Q: The target is peptidylprolyl isomerase: MGVIREVLSAGDGQNFPKPGDQITMHYTGTLESGAKFDSSRDRNEPFVCNIGVGQLIKGWDEGVPQMSLGERAKLTISSDYGYGARGVPGLIPGGATLIFDVQLLKIN

The starting antibody Fv, numbered sequentially along each chain, is: VH: QVQLVQSGAEVKKPGSSVKVSCKASGYTNLVQISHWVRQAPGQGLEWIGVIEPANGRPAYNQKFKGRATITADKSTSTAYMELSSLRSEDTAVYYCARLYLFILYIGSGFLVWGQGTLVTVSS VL: QIQLTQSPSSLSASVGDRVTITCSASSSDDLDYWYQQKPGKAPKAWIYKTSNLASGVPSRFSGSGSGTDYTLTISSLQPEDFATYYCQQSASYPFTFGGGTKVEIK

Here is the predicted structure of the unmutated complex.
């Protein structure tokens, strides 16, 4: 289990985020049913974060550093790498597998 | 500092409907989950329902299914709760409560309550 | 649905007393919140995720518990702690609250 990355559109194959890098991403998160729970694209505002430092759900901290600059990918994240048995009450059921359509827009 | 401002108190007759609004101040990029809760005079808190932003579908306490309608207008940051076929036992303060989440960050989020809207149902 | 039973429903205590309020769930679950509510005011989040104090909550408050049994404790009751306290679960629909515990100062 964990995180499975499927490349949807190749990046540059050369520039990868390192732990602590500031990255800029777009993402759309859905449940296996297809129900959307969040999207930076719907807000028309890219998500900026520091990656690989334990601040984000484990599936992102492990999956996103595998992406090269410009890459678009599908991350399939098991619940133990996401929100666990508890989920996010009112939004994400306990034990849910998460599907993220992500694109790495900028590193630093 | 997010604040939720609810519509004003209402006096209604049995059999009518009421629609309470709840507007969030300020702009935010956080996921928002809007809940509705009521409190009859001298009583405890009772959850009415929620609207889930991911699918836009409400979920209701079965006690209110068929009478409560929860909607949201993202463009105005306003949530609504409408209760139909009012009875005297529906007299209560109606609260909106909005959960703000930093969805990708571990263990983050906060709950904000509106000031409450008194709905009085009397003959 | 998960039923939450609070005990006691009310209590009277003197300033300085240690006060303990319990919340029992009908099935094993994590308690999401404790709320403080003063007359005429909206509830305030007081303790979240069983034991974490919300911003601005005095350190005399604490929460603990696991499985079906949870507590809120005030180590030294102060006059401003007069309020009704509610526990709440939001792990499954419908979300439910305890019946409340009214704390009165003697």
């Amino acid at each position: 289990m964990g995180v499975i990355r499927e490349v949807l559109s190749a990046g540059d194959g050369q520039n990868f985020p390192k732990p602590g890098d500031q990255i800029t991403m777009h993402y759309t998160g859905t449940l296996e049913s297809g129900a959307k729970f969040d999207s930076s694209r719907d807000r028309n505002e890219p998500f900026v974060c520091n990656i690989g430092v334990g601040q984000l759900i484990k599936g992102w901290d492990e999956g996103v550093p595998q992406m090269s600059l410009g890459e678009r990918a599908k991350l399939t994240i098991s619940s133990d790498y996401g929100y666990g048995a508890r989920g996010v009450p009112g939004l994400i059921p306990g034990g849910a597998t998460l599907i993220f359509d992500v694109q790495l827009l900028k590193i630093n | 500092q997010v604040q939720l401002v609810q519509s004003g108190a209402e006096v209604k007759k049995p059999g009518s409907s009421v629609k309470v609004s709840c507007k969030a101040s300020g702009y935010t990029n956080l996921v928002q989950i809007s809940h509705w809760v009521r409190q009859a005079p001298g009583q405890g808190l009772e959850w009415i329902g929620v609207i889930e932003p991911a699918n836009g579908r409400p979920a209701y306490n079965q006690k209110f299914k068929g009478r409560a309608t929860i909607t949201a207008d993202k463009s105005t940051s306003t949530a609504y709760m409408e209760l139909s076929s009012l009875r005297s036992e529906d007299t209560a303060v109606y609260y909106c409560a909005r959960l703000y989440l930093f969805i990708l960050y571990i263990g983050s989020g906060f709950l904000v309550w509106g000031q409450g809207t008194l709905v009085t149902v009397s003959s | 649905q998960i039923q939450l039973t609070q005990s006691p429903s009310s209590l009277s205590a003197s300033v300085g007393d240690r006060v303990t309020i319990t919340c029992s769930a009908s099935s094993s679950d994590d308690l999401d919140y404790w709320y403080q509510q003063k007359p005429g005011k909206a509830p305030k989040a007081w303790i979240y995720k069983t034991s974490n104090l919300a911003s601005g909550v005095p350190s005399r408050f604490s929460g603990s518990g696991s499985g079906t049994d949870y507590t809120l404790t005030i180590s030294s009751l102060q006059p401003e702690d007069f309020a009704t306290y509610y526990c709440q679960q939001s792990a499954s629909y419908p979300f439910t609250f305890g019946g409340g515990t009214k704390v009165e100062i003697k």

A: All structures and binding changes here are computed predictions, not laboratory measurements.

Q: Does the heavy-chain N55Y variant hold on to the target more tightly?

A: Seemingly yes; the predicted gain is large. In CDR-H2, asparagine only grazes target K36. Tyrosine lies against target K36, F37 and D38 and hydrogen-bonds to D42 and the S39 backbone. Its long, hydroxyl-tipped side chain appears to suit this partly aromatic, partly polar patch. This becomes the best design so far.

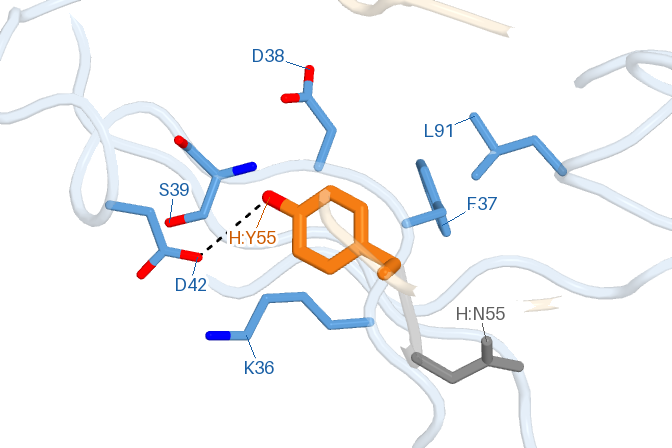
Heavy-chain N55Y, with the old side chain gray, the new one orange, and target K36, F37, D38, S39 and D42 blue. In every panel, a dashed line is a polar contact in that particular model; the text goes by what most predictions agree on, which may be fewer bonds.

Q: If we make heavy-chain E52D and Y105R, do we lose affinity?

A: Yes, predicted affinity falls sharply. Beforehand, E52 in CDR-H2 touches target L91, and Y105 in CDR-H3 rests on target F47, Q55 and L56. The variant cannot be placed reliably on the target, so contacts cannot explain the loss or single out either replacement. Neither is kept.

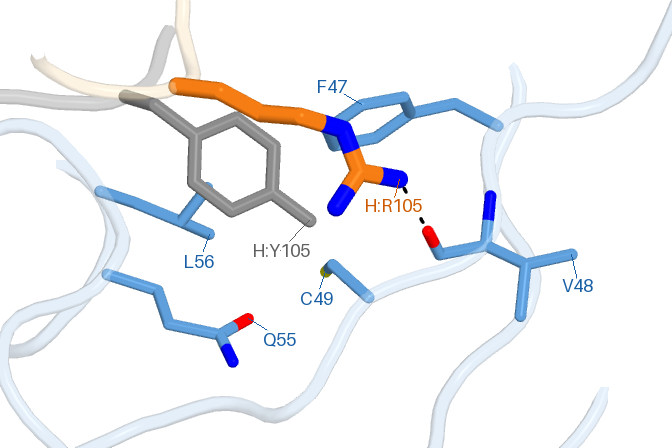
Heavy-chain Y105R with target F47, Q55 and L56.

Q: Is heavy-chain Y55D with light-chain D32Y deleterious to binding?

A: Yes, severely so in the prediction, and the pair is dropped. It removes both the tyrosine that reaches target D42 and a CDR-L1 salt bridge to target R86. Either loss could matter, but the modelled complex is too uncertain to show what the new residues do.

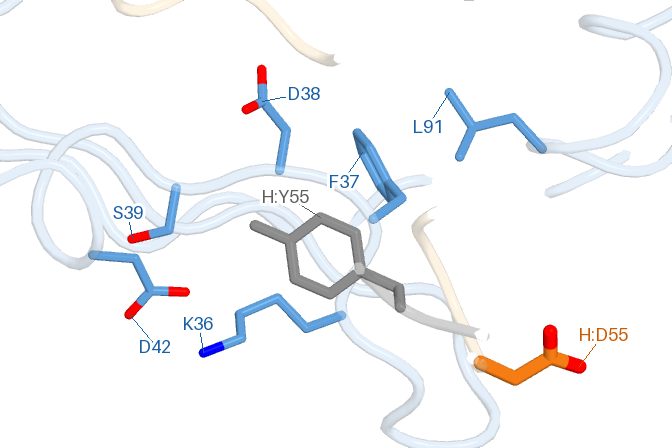
Heavy-chain Y55D with target K36, F37, D38 and D42.

Q: Tighter or looser binding after heavy-chain Y55V alone?

A: Much looser, as modelled. Valine just brushes target K36, giving up the ring's packing and the hydrogen bonds to target S39 and D42. A small hydrophobic group apparently lacks the reach and polar tip this site favors, so tyrosine stays.

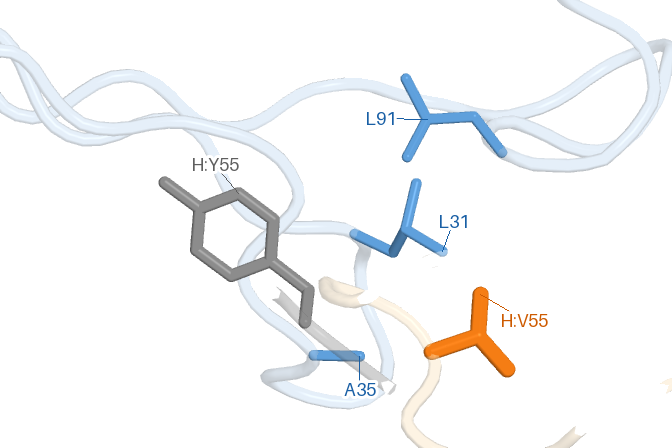
Heavy-chain Y55V, with the old binder overlaid on the new pose, and target L31, A35 and L91.

Q: Is heavy-chain Y105Q something I'd regret ordering, binding-wise?

A: Probably; predicted binding gets worse. Glutamine loses tyrosine's contact with target F47 and only skims Q55 and L56. Covering this largely hydrophobic surface seems to matter, and the replacement is not kept.

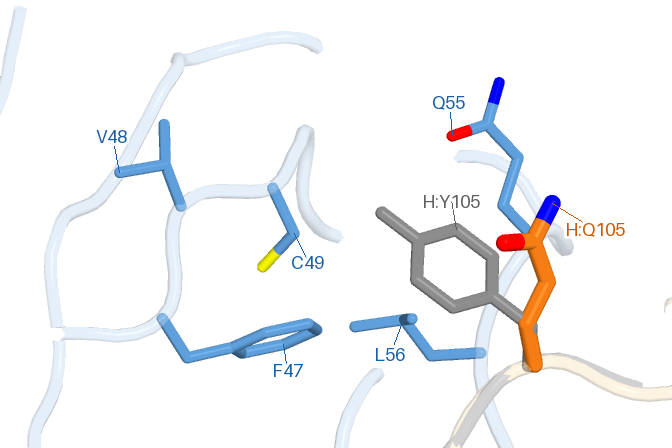
Heavy-chain Y105Q with target F47, Q55 and L56.

Q: Does the light-chain S90L variant grip the target more tightly?

A: Seemingly yes; its modelled grip improves. Both side chains meet target P89 from CDR-L3, but leucine plausibly offers the proline ring more nonpolar surface. A salt bridge to target R86 also shifts from light-chain D30 to D29. S90L joins the best design so far.

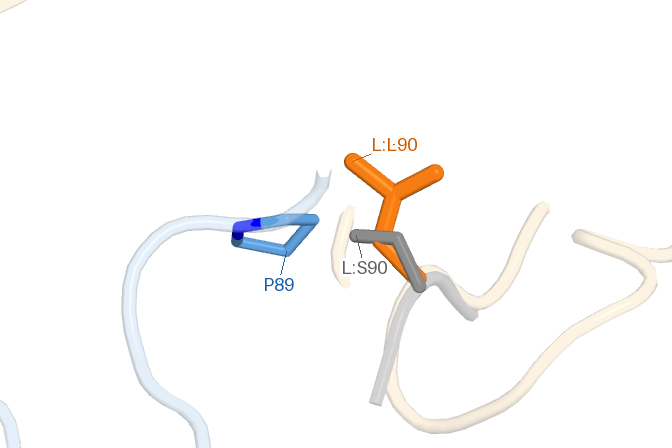
Light-chain S90L with target P89.

Q: If we make heavy-chain Y100F, F102D and Y105R, plus light-chain A91N, do we lose affinity?

A: No, we are predicted to gain it. In CDR-H3, position 100 has no steady target contact either way, while D102 now grazes target F47. Heavy-chain R105 still lies on F47, trading packing against target Q55 and L56 for a hydrogen bond to the V48 backbone. Light-chain N91 hydrogen-bonds to target R86, which alanine simply rests against. The new bonds may help, but no single replacement can take the credit. All four carry forward.

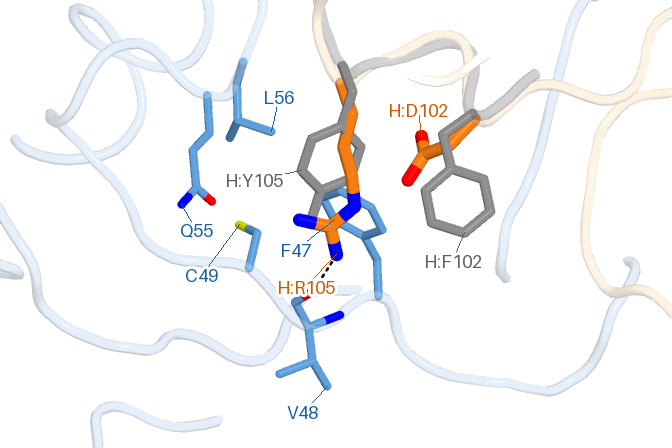
Heavy-chain Y105R and F102D with target F47, V48, Q55 and L56.

Q: Is heavy-chain P53I with light-chain D29I deleterious to binding?

A: No; the pair is computed to be advantageous. Neither position, in CDR-H2 and CDR-L1 respectively, steadily touches the target before or after in this comparison, so the effect may be indirect. Heavy-chain R57 gains a hydrogen bond to the target K36 backbone, and heavy-chain I103 gains packing against target Y83 and V88, while light-chain N91 loses its hydrogen bond to target R86. Both replacements enter the best design so far.

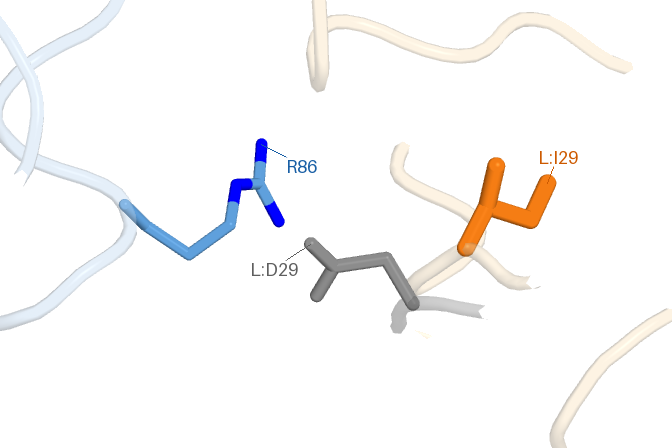
Light-chain D29I with target R86.

Q: Tighter or looser after heavy-chain Y27L and R105Y?

A: Neither, really, in the prediction. Heavy-chain position 27, in CDR-H1, makes no lasting contact either way. Tyrosine at 105 exchanges arginine's hydrogen bonds to target V48 and, in this design, Q55 for packing against Q55 and L56. Both residues cover target F47, which may be why either serves. The pair is not adopted.

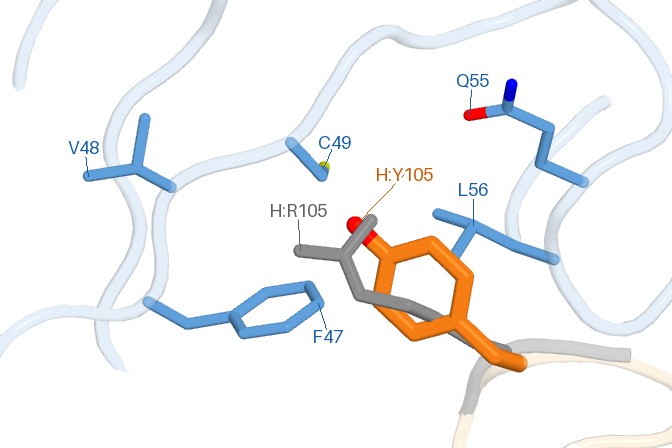
Heavy-chain R105Y with target F47, V48, Q55 and L56.

Q: Would I regret ordering heavy-chain E52A?

A: Not really; expected binding is about the same. Glutamate rests against target L91 without a salt bridge, and alanine only brushes G90 and L91. The charge and the extra length both look dispensable, but with nothing gained, E52 stays.

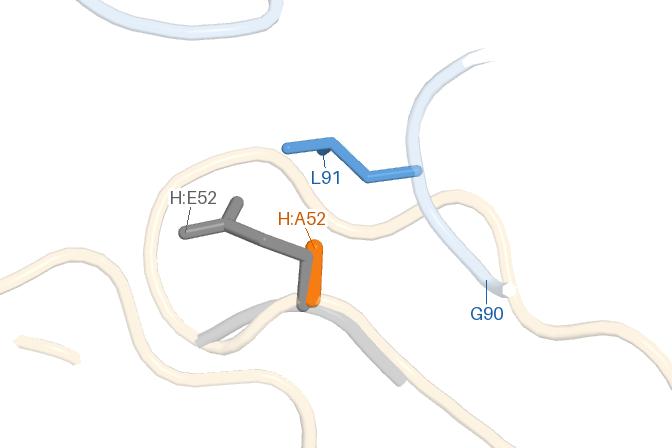
Heavy-chain E52A with target G90 and L91.

Q: Does the variant with light-chain L90D and N91V hold on more tightly?

A: Seemingly not; its predicted grip loosens. Aspartate keeps a backbone hydrogen bond to target R86 and adds a salt bridge, but gives up leucine's packing against target P89. Valine loses asparagine's contact with R86. The extra charge pair apparently does not make up for these losses, and both replacements are dropped.

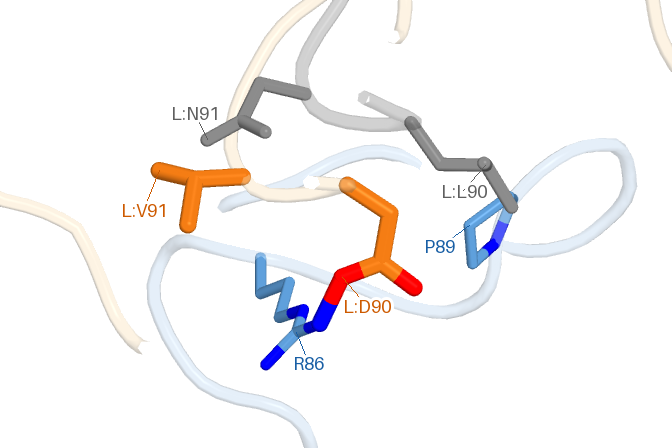
Light-chain L90D and N91V with target R86 and P89.

Q: If we make heavy-chain I33T, R57L and L104M, plus light-chain L90M, do we lose affinity?

A: Yes, computed affinity falls steeply. In CDR-H1, threonine only skims target L91, where isoleucine sits snugly. Heavy-chain L57 loses arginine's bond to target K36. In CDR-H3, M104 still occupies the aromatic pocket of target Y27, F47, W60 and F100, but lacks leucine's packing and backbone hydrogen bond with target I57. Light-chain M90 keeps leucine's contacts. The blame cannot be divided, and none is kept.

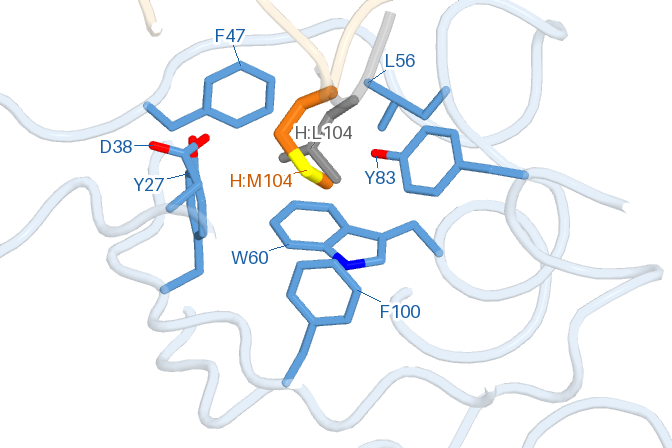
Heavy-chain L104M with target Y27, F47, W60 and F100.

Q: Is heavy-chain P58T deleterious to binding?

A: No, it is predicted to be neutral. Neither residue at this CDR-H2 position steadily touches the target. Elsewhere, heavy-chain Y27 gains a hydrogen bond to target E45, and heavy-chain V50 loses contact with target G90. The best design so far is unchanged.

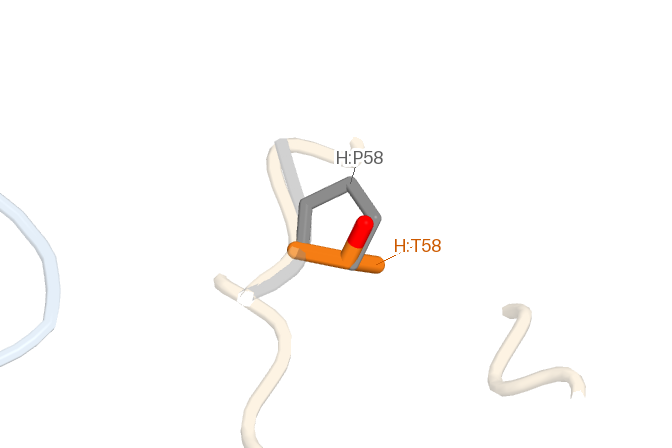
Heavy-chain P58T, with no target residue near enough to draw.

Q: Tighter or looser after heavy-chain I33L and I103F with light-chain D32I and Y93F?

A: Far looser, as modelled. Heavy-chain L33 adds target G90 to its L91 contact. In CDR-H3, F103 gains target F37, L91, L98 and F100 but loses V88. Light-chain position 93 grazes target G90 either way. Light-chain I32 cannot form aspartate's salt bridge to target R86, and light-chain N91 also leaves that arginine. The lost bridge or crowding by the larger F103 could be responsible, but this round isolates neither. All four are dropped.

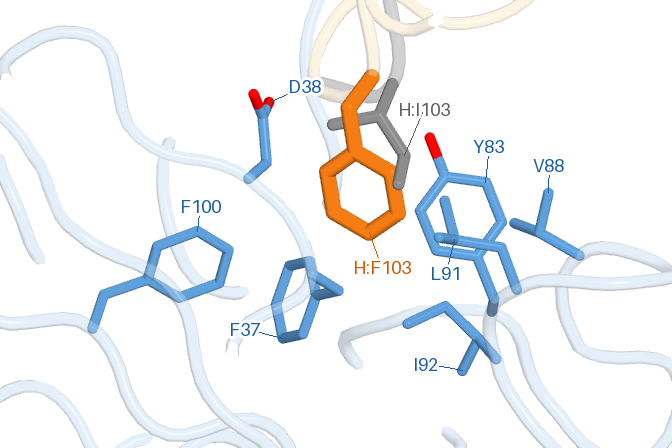
Heavy-chain I103F with target F37, Y83, V88, L91 and F100.

Q: Would I regret ordering heavy-chain N29G with L104K?

A: Probably; predicted binding gets worse. In CDR-H1, glycine loses asparagine's hydrogen bonds to target R43 and E45. Lysine keeps the backbone bond to target I57 and gains a hydrogen bond to target Y27 and a salt bridge to D38. However, it stops packing against target I57 and F100 and puts a positive charge near R43. Burying charge in an aromatic pocket is probably costly, though glycine may contribute too. Neither is kept.

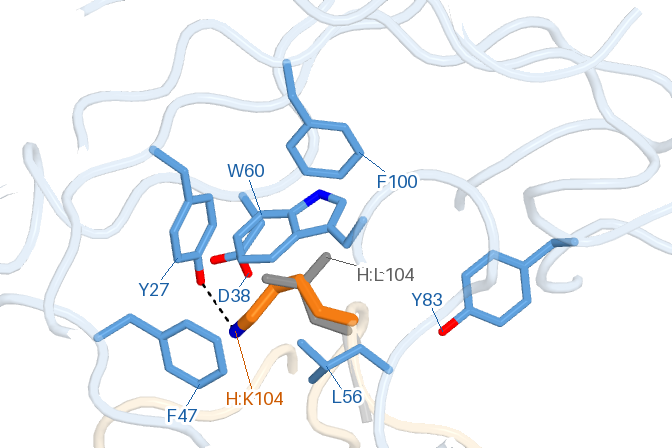
Heavy-chain L104K with target Y27, D38, F47, W60 and F100.

Q: Does the heavy-chain R57N variant hold on more tightly?

A: Seemingly not; its modelled grip stays similar. The shorter asparagine loses the CDR-H2 hydrogen bond to the target K36 backbone, and heavy-chain R105 loses its bond to target Q55. Neither bond appears essential. R57 stays.

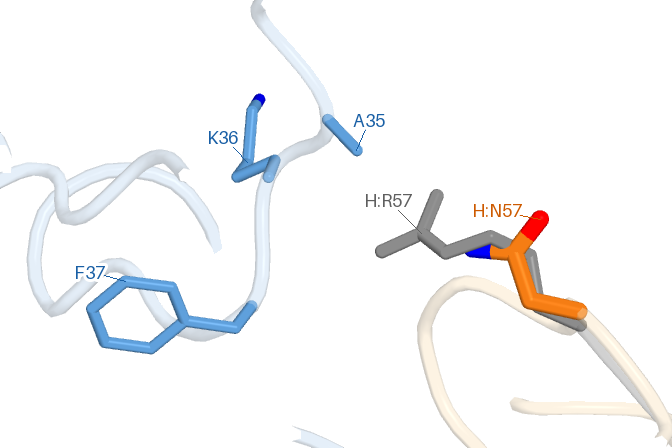
Heavy-chain R57N with target A35, K36 and F37.

Q: If we make heavy-chain N29D, do we lose affinity?

A: No, predicted affinity is kept. Aspartate retains the backbone hydrogen bond to target R43 but loses contact with E45, perhaps through charge repulsion. That contact seems to matter little, and the replacement is not adopted.

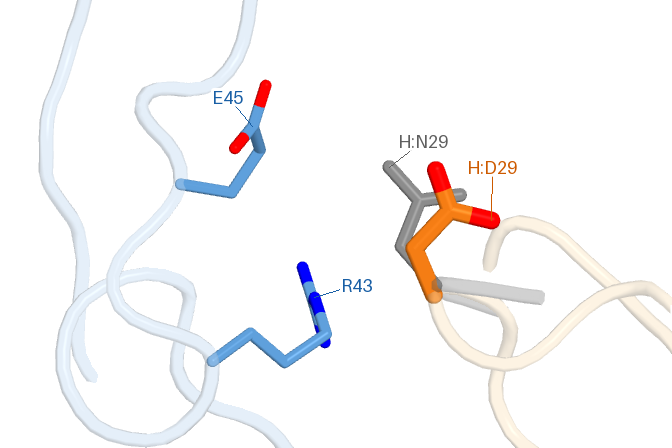
Heavy-chain N29D with target R43 and E45.

Q: Which design ranks best overall?

A: The one from round eight, predicted to bind far better than the start, with a confidently modelled interface. It carries heavy-chain P53I, N55Y, Y100F, F102D and Y105R, and light-chain D29I, S90L and A91N.

Its sequence is: VH: QVQLVQSGAEVKKPGSSVKVSCKASGYTNLVQISHWVRQAPGQGLEWIGVIEIAYGRPAYNQKFKGRATITADKSTSTAYMELSSLRSEDTAVYYCARLFLDILRIGSGFLVWGQGTLVTVSS VL: QIQLTQSPSSLSASVGDRVTITCSASSSIDLDYWYQQKPGKAPKAWIYKTSNLASGVPSRFSGSGSGTDYTLTISSLQPEDFATYYCQQLNSYPFTFGGGTKVEIK

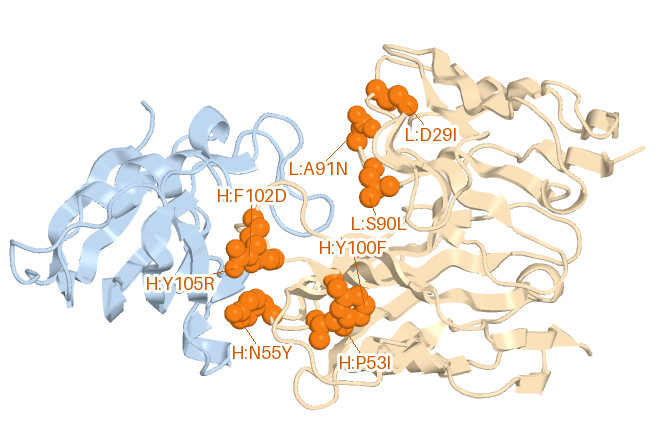
The final complex, with the target pale blue, the binder pale orange, and side chains that differ from the start as orange spheres.

Q: What does this target want from a binder?

A: The predictions favor an aliphatic CDR-H3 core anchored by backbone hydrogen bonds: heavy-chain I103 against target Y83, L104 in the aromatic pocket, and I106 along target Q55 to I57. Heavy-chain position 105 does best with a side chain that covers target F47, such as tyrosine or arginine. The clearest single preference is tyrosine at heavy-chain 55, combining packing with hydrogen bonds. On the light chain, the predictions favor leucine at 90 against target P89 and, less certainly, aspartate at 32 facing target R86.

Heavy-chain positions 29, 52, 57 and 58 tolerate the single replacements tried. The predictions argue against small side chains at heavy-chain 55 and glutamine at 105. On evidence from combined replacements only, they also discourage phenylalanine at heavy-chain 103, methionine or lysine at 104, aspartate at light-chain 90, and removing the charge at light-chain 32.